Scientist: The target is an ArnR1-like winged helix-turn-helix domain-containing protein from Bacillota: MLLPSRMAVLNQMYDEKTVNVDSVMDALRADYGNEKQFNSKMYLDHLLALEANGLVEMSSYNLDEKDNLVMHYAITEDGRHTVDKYVDQKYRRN

The starting design is a 68-residue minibinder: EKSLDFSFSEMSKSQFEFVKKGFDEFKKLDPVDRIIFIQEQIKKPDTKKDKEIIFLAFHTLHKPLQSQ

The two are predicted to dock like this:
């Protein structure tokens, strides 16, 4: 059973990996690539919502060769605790 | 290592006026559209330094608006 996509984004970052919208989508494409919401705008929304809740933070940024903005995000300690709690609950029997 | 700490006192008068001019539209947008707005605004200045200052200024303003 797949995690909700916003939680999957957070979980992808658990091992101190920084991501941007493109890299996290690449990582999740095999499992989530056929979902209606698998697009850059929705995955940016996931990262911004996680940031608003204190679970991730922008750790760096750069401008690419065309001067497009690329923002890089890392998980916070609160983000790691949230993943830990969610994974524990998922393993609980109903 | 780039510092993400930013102070509005680092801005030139022209950079400040640029951000001020866009702020009323910026604050009305949802979070995703704010980032898209910033991406559009940073295309207008000619130098990488101006683009980065304008990004940091809008992004710093974006953070309090998310917590409302």
């Amino acid at each position: 059973m797949l995690l909700p996509s916003r939680m999957a984004v957070l979980n992808q970052m658990y091992d101190e990996k920084t991501v941007n919208v493109d890299s996290v989508m690449d990582a999740l494409r095999a499992d989530y690539g056929n979902e209606k919401q698998f697009n850059s705008k929705m995955y940016l929304d996931h990262l911004l919502a996680l940031e608003a809740n204190g679970l991730v933070e922008m750790s760096s940024y750069n401008l690419d060769e065309k001067d497009n903005l690329v923002m890089h995000y890392a998980i916070t300690e609160d983000g790691r605790h949230t993943v830990d709690k969610y994974v524990d609950q998922k393993y609980r029997r109903n | 290592e780039k510092s993400l700490d930013f102070s509005f006192s680092e801005m030139s008068k022209s950079q400040f006026e640029f951000v001020k001019k866009g702020f009323d539209e910026f604050k009305k947008l949802d979070p995703v559209d704010r980032i898209i707005f910033i991406q559009e605004q940073i295309k207008k200045p000619d130098t990488k330094k101006d683009k980065e200052i304008i990004f940091l200024a809008f992004h710093t303003l974006h953070k309090p608006l998310q917590s409302q």

Where do they meet?

Colleague: The target offers a helical face, including K41, L44, D45, L48 and E51, and strands carrying M58, Y61, L63, D67, L69, M71 and Y73. The binder covers these with helices 2 and 3 and its N-terminal loop. These structures are computed, so every effect on binding is predicted rather than measured.

Scientist: What does K2E+Q39A+H59R do? The binder's loop residue K2 lies against target Y61, Q39 in helix 2 against target L69, and H59 in helix 3 against target M58.

Colleague: It is predicted to destabilize the complex greatly. R59 forms a salt bridge with target E51, but E2 has no lasting partner, A39 only grazes target L69, and binder F55 leaves target M71. The lost packing probably outweighs the new charge pair.

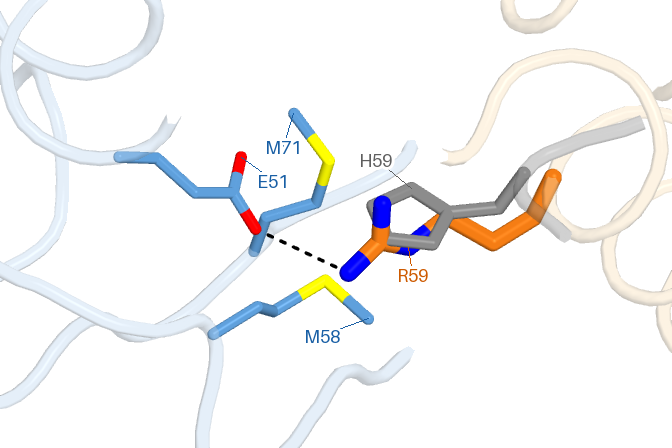
H59R beside target E51, M58 and M71, with the old side chain gray, the new one orange and target residues blue. These views use one predicted model apiece and draw its polar contacts as dashes; only those that persist from model to model count as bonds in the text.

Scientist: And V32T+K48M? V32 in helix 2 touches target K41 and D45, and K48 in helix 3 touches target L63.

Colleague: This variant is predicted to destabilize the complex. T32 hydrogen-bonds to target D45 and meets K41 and L44, while M48 stays on target L63. Burying a hydroxyl may cost more than its bond repays, but the contacts give no clear explanation.

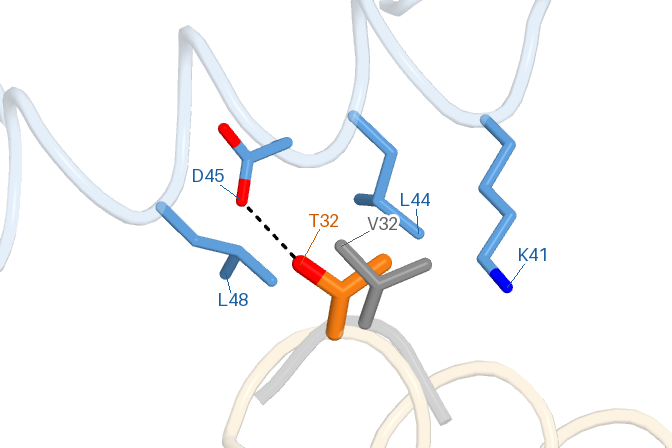
V32T among target K41, L44, D45 and L48.

Scientist: What about K2I+L4Y, both in the loop? K2 rests on target Y61, and L4 on target M58, S59 and Y61.

Colleague: The pair is predicted to destabilize the complex. I2 makes no consistent contact, and Y4 keeps only target M58. The ring may be too bulky for the space leucine fills.

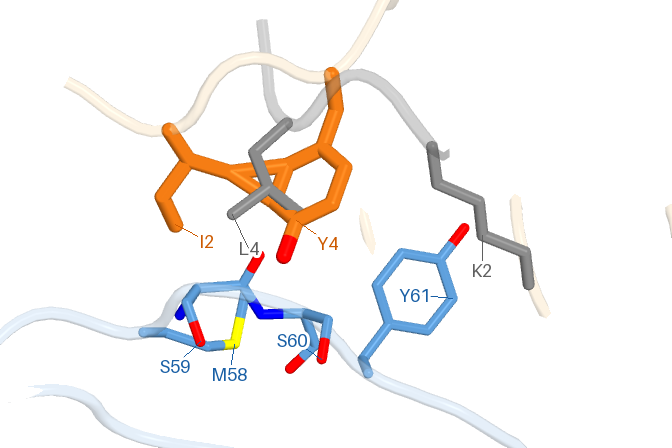
L4Y and K2I along target M58, S59, S60 and Y61.

Scientist: How does S3P+K43N+H59Y fare? S3 in the loop has no regular partner, K43 in helix 2 brushes target N68, and H59 meets target M58.

Colleague: It is predicted to stabilize the complex and becomes the current lead. Y59 hydrogen-bonds to target E51 and Y73 while lying against M58 and M71. P3 and N43 make only faint contacts. Binder K2 and Q39 gain hydrogen bonds to the backbones of target Y61 and D67, respectively. Tyrosine plausibly suits this greasy patch with a polar rim, though its contribution isn't isolated.

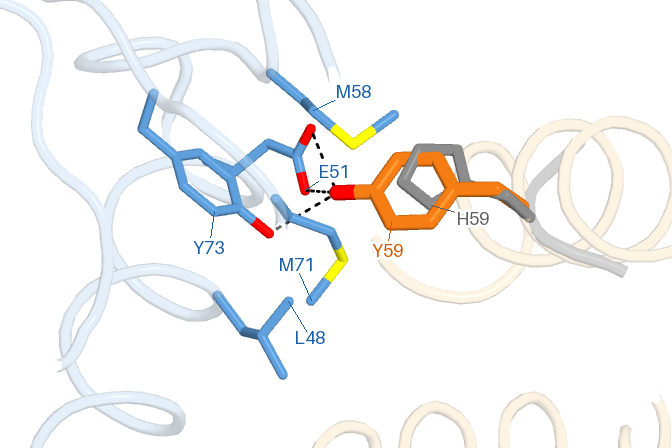
H59Y with target L48, E51, M58, M71 and Y73.

Scientist: From that lead, what does K51H+H62I do in helix 3? K51 touches target L63 and forms a salt bridge with D67; H62 skims target L48 and E51.

Colleague: These edits are predicted to destabilize the complex sharply. H51 turns to hydrogen-bond with target Y61, and I62 disengages. Histidine is shorter than lysine and mostly neutral, so the lost salt bridge is a likely cost.

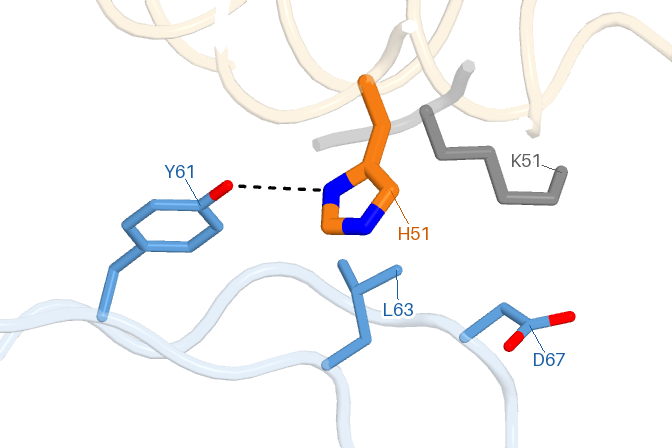
K51H near target Y61, L63 and D67.

Scientist: Consider K2F+I35R+L56S. K2 pairs backbones with target Y61, L56 in helix 3 also touches Y61, and I35 in helix 2 sits among target L44, L48 and M71.

Colleague: That is predicted to destabilize the complex severely. The binder can't be placed reliably, so its new contacts are unknown. Arginine would bring charge into a hydrophobic patch, and serine would remove packing surface; either could hurt.

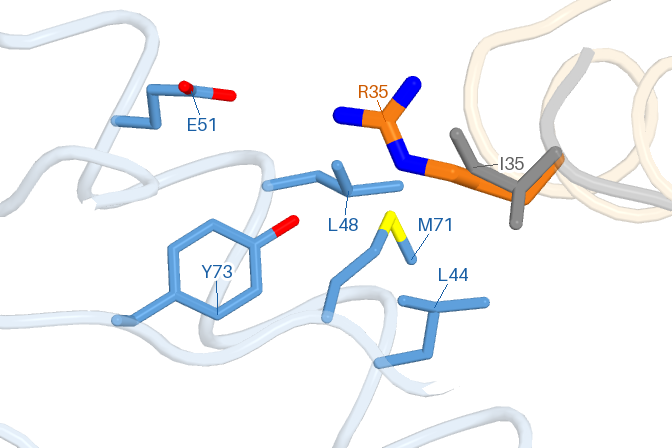
I35R, with the variant overlaid on the earlier design's pose, beside target L44, L48, E51, M71 and Y73.

Scientist: And E1D+L4K+E52Q? E1 in the loop hydrogen-bonds to target S60 and touches H72. L4 meets target M58, S59 and Y61, and E52 in helix 3 also leans on Y61.

Colleague: Together they are predicted to destabilize the complex. D1 and Q52 touch target Y61, but K4 finds no partner and binder K2 loses its backbone pairing. Leucine at position 4 probably helps hold the loop against the strand.

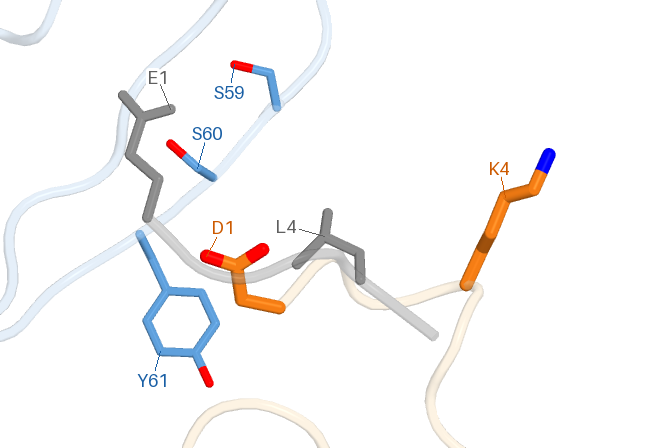
E1D and L4K near target S59, S60 and Y61, with the old binder overlaid on the new pose.

Scientist: What happens with E1L+E52L+F55M? E1 and E52 have those same partners, and F55 in helix 3 nestles among target M58, Y61, L69 and M71.

Colleague: The variant is predicted to destabilize the complex greatly, and no dependable arrangement emerges. Flexible methionine may replace that broad ring poorly, although removing both glutamates could also matter.

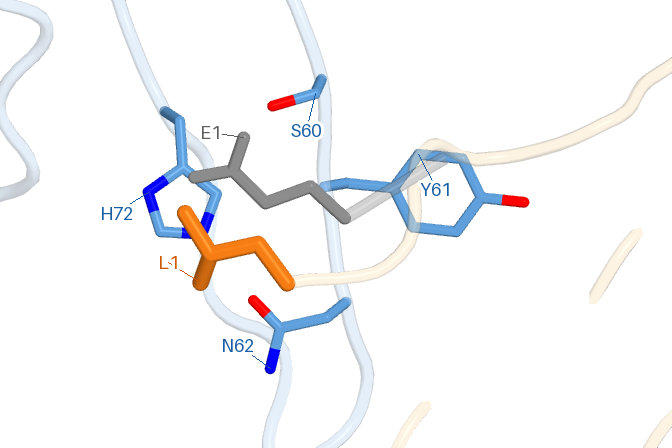
E1L, with the variant overlaid on the earlier design's pose, near target S60, Y61, N62 and H72.

Scientist: How about P31F+K63M? P31 in helix 2 rests on target L48, and K63 in helix 3 grazes target E51.

Colleague: This pair is predicted to strongly destabilize the complex. F31 reaches target L48 and A52, and M63 still grazes target E51, but binder E1 and K2 lose contacts with target H72 and Y61. The rigid ring might shift the binder, or the positive charge near E51 might be missed.

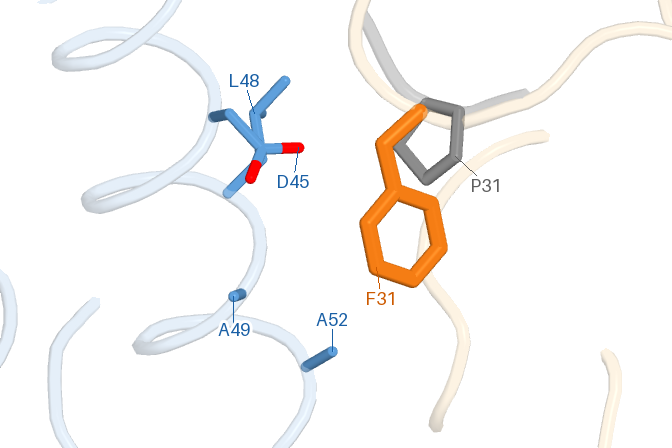
P31F beside target D45, L48, A49 and A52.

Scientist: And L56W+H62R? L56 lies on target Y61, and H62 lightly touches target L48 and E51.

Colleague: They are predicted to destabilize the complex by a wide margin. R62 forms a salt bridge with target E51, but W56 moves to target M58, and binder K2 also leaves Y61. Tryptophan's bulk may disrupt the packing around that tyrosine.

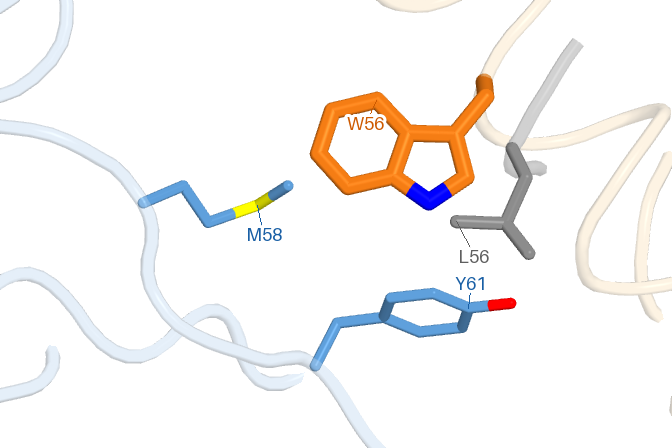
L56W with target M58 and Y61.

Scientist: What does P31M+P64I do? P31 touches target L48, while P64 in helix 3 has no lasting target contact.

Colleague: It is predicted to stabilize the complex, and both edits join the current lead. M31 spans target L48 and A49, I64 remains off the interface, and binder Q66 loses its hydrogen bond to the target L48 backbone. Methionine may adapt better than phenylalanine here, and replacing prolines may steady the helices.

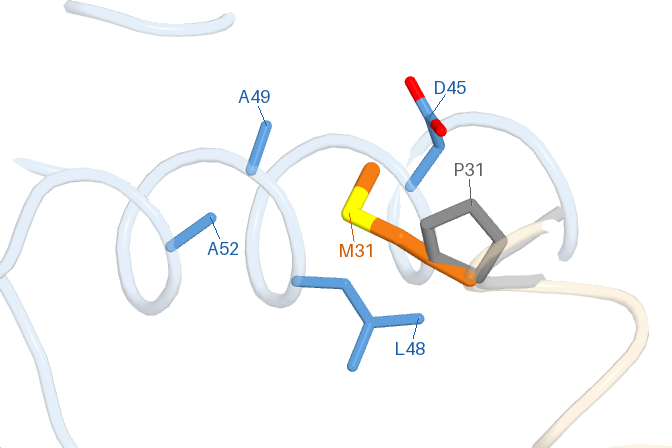
P31M beside target D45, L48, A49 and A52.

Scientist: Take K2P+Y59R. K2 now simply rests on target Y61. Y59 hydrogen-bonds to target E51 and Y73 and covers M58 and M71.

Colleague: That is predicted to destabilize the complex greatly. P2 only skims target S59 and S60. R59 keeps target M58 and forms a salt bridge with E51, but gives up M71 and Y73. A charge pair seems a poor substitute for tyrosine's fit, though proline may share the blame.

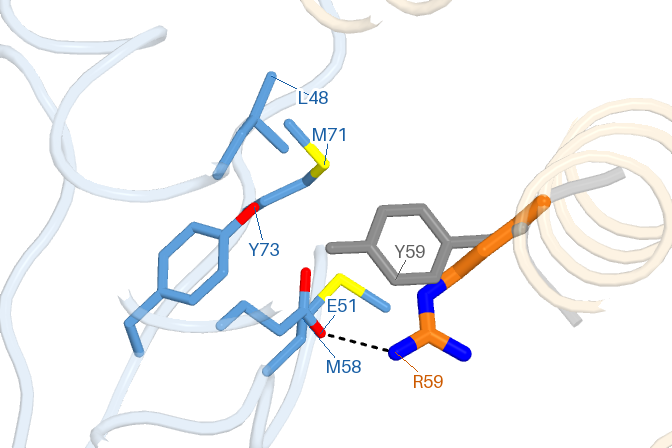
Y59R among target L48, E51, M58, M71 and Y73.

Scientist: What about K48L+E52K? K48 contacts target L63, and E52 contacts target Y61.

Colleague: These edits are predicted to destabilize the complex. L48 on the binder loses contact, while K52 stays on target Y61. Binder Q39 and K51 lose contacts with target D67, and binder L56 leaves Y61, suggesting that the helices sit differently.

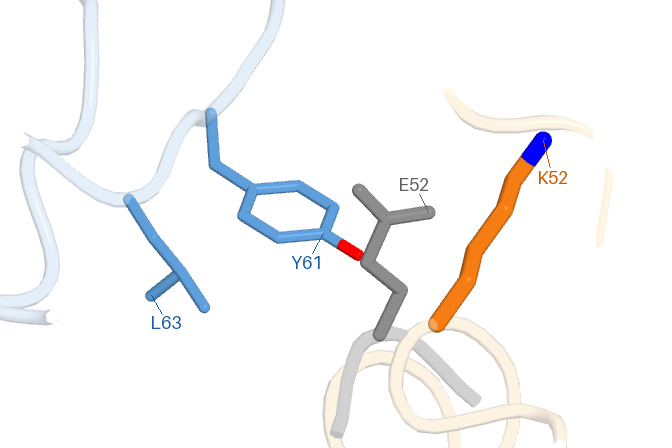
E52K next to target Y61 and L63.

Scientist: And E1Q+Q66E? E1 now just brushes target S60, and Q66 in helix 3 lies against target A52.

Colleague: This variant is predicted to stabilize the complex and takes over as the current lead. Q1 grazes target S59 and S60, and E66 grazes target A52. Such faint contacts don't explain the gain.

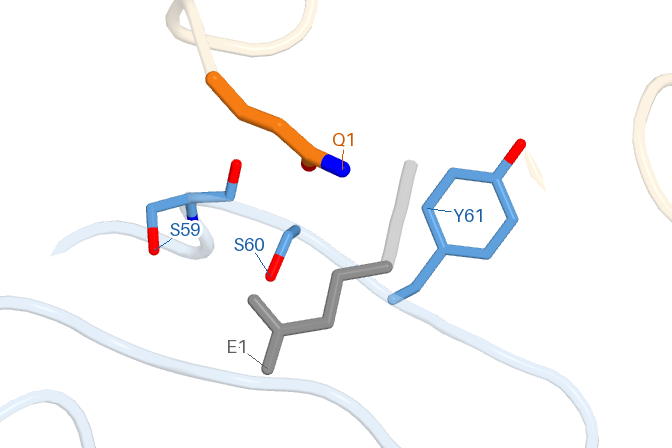
E1Q near target S59, S60 and Y61, with the old binder overlaid on the new pose.

Scientist: How does E52R+E66R compare? E52 leans on target Y61, and E66 has that light contact with target A52.

Colleague: It is predicted to destabilize the complex. R66 gains a salt bridge and a backbone hydrogen bond with target E51, but R52 scarcely reaches target Y61, and binder Q39 and K51 lose their bonds to target D67. The gain at one end of the site apparently fails to cover losses at the other.

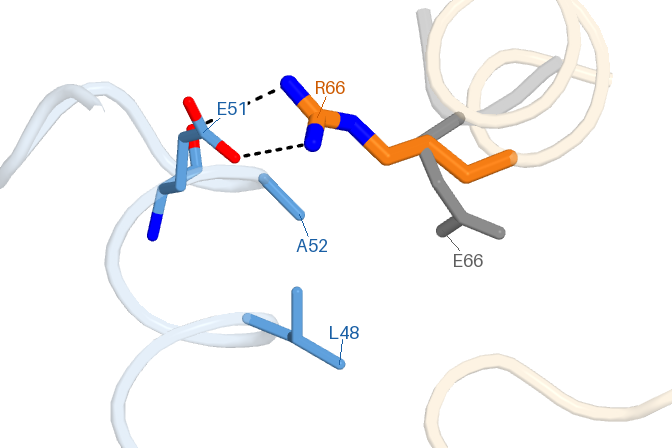
E66R with target L48, E51 and A52.

Scientist: What of K51F+H62V? K51 touches target L63 and pairs with D67, while H62 skims target L48 and E51.

Colleague: The pair is predicted to destabilize the complex severely. F51 lies against target Y61 and L63, and V62 has no stable partner. Binder K48 picks up a salt bridge with target D67, so either the bridge's geometry matters or H62 contributes more than its contacts suggest.

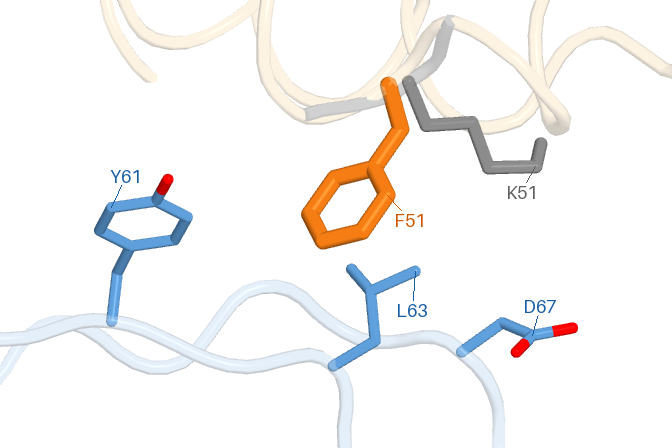
K51F near target Y61, L63 and D67.

Scientist: And L4Y+Q39H+L56N? L4 touches target M58 and Y61, and L56 also meets Y61. Q39 hydrogen-bonds to the target backbone at D67 and L69 and touches N68.

Colleague: This combination is predicted to strongly destabilize the complex. H39 keeps the bond to target D67 and touches N68 and L69, but Y4 and N56 disengage, and binder K51 loses its salt bridge. Removing both leucines from around target Y61 is a plausible cause.

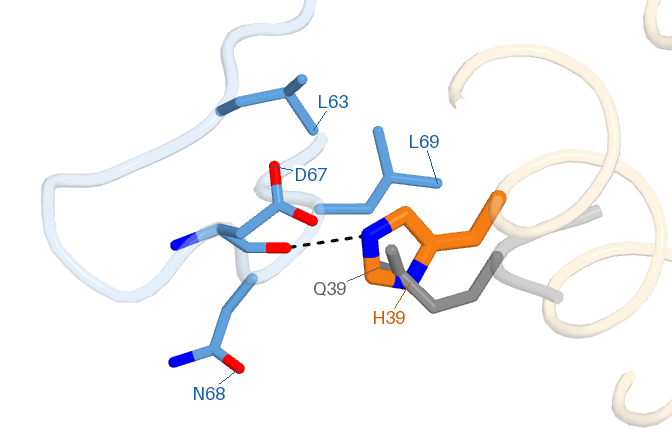
Q39H beside target L63, D67, N68 and L69.

Scientist: What does L4V+Y59N+K63I do? L4 meets target M58 and Y61, Y59 engages target E51, M58, M71 and Y73, and K63 now forms a salt bridge with target E51.

Colleague: It is predicted to destabilize the complex greatly, leaving no trustworthy placement. Valine and asparagine are probably too short to preserve the packing, and isoleucine cannot pair with a charge.

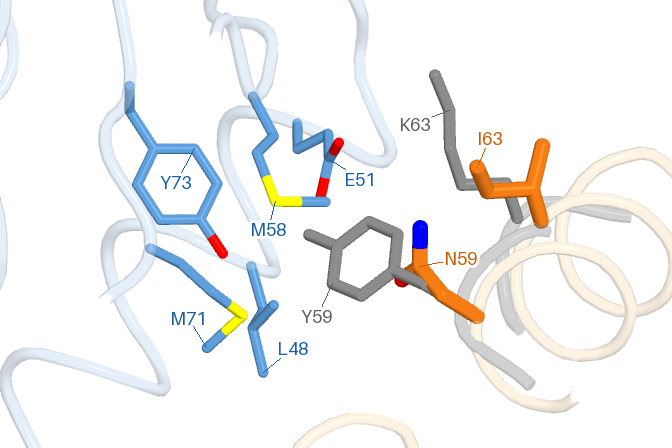
Y59N and K63I with target L48, E51, M58, M71 and Y73.

Scientist: Which design comes out best overall?

Colleague: The current lead, carrying E1Q+S3P+P31M+K43N+H59Y+P64I+Q66E: QKPLDFSFSEMSKSQFEFVKKGFDEFKKLDMVDRIIFIQEQINKPDTKKDKEIIFLAFYTLHKILESQ

Relative to the start, these edits are predicted to stabilize the complex greatly, and the interface is modelled with confidence.

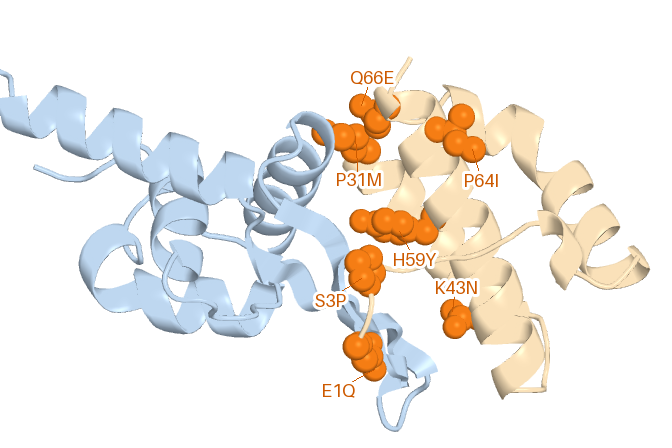
The final complex, with the target pale blue, the binder pale orange and side chains that differ from the start as orange spheres.

Scientist: So what does this target want from a binder?

Colleague: The predictions favor a hydrophobic center with well-placed polar partners around it. On the target's helical face, that means nonpolar binder residues M31, V32 and I35 over L44, L48 and A49. On the strands, it means the binder's aromatic F55 among target M58, Y61, L69 and M71, with binder leucines 4 and 56 and glutamate 52 around Y61. Tyrosine at binder position 59 combines packing with hydrogen bonds to target E51 and Y73. At the edges, binder Q39 bonds to the target backbone, and binder lysines 51 and 63 pair with target D67 and E51, respectively.

The predictions disfavor variants that put charge at binder positions 4, 35 or 59, bulky rings at 4, 31 or 56, or small polar residues at 56 or 59, and those that replace K51, E52 or H62. These edits came in groups, so each individual preference is an inference. A new salt bridge is repeatedly predicted to be a poor trade when existing contacts are lost with it.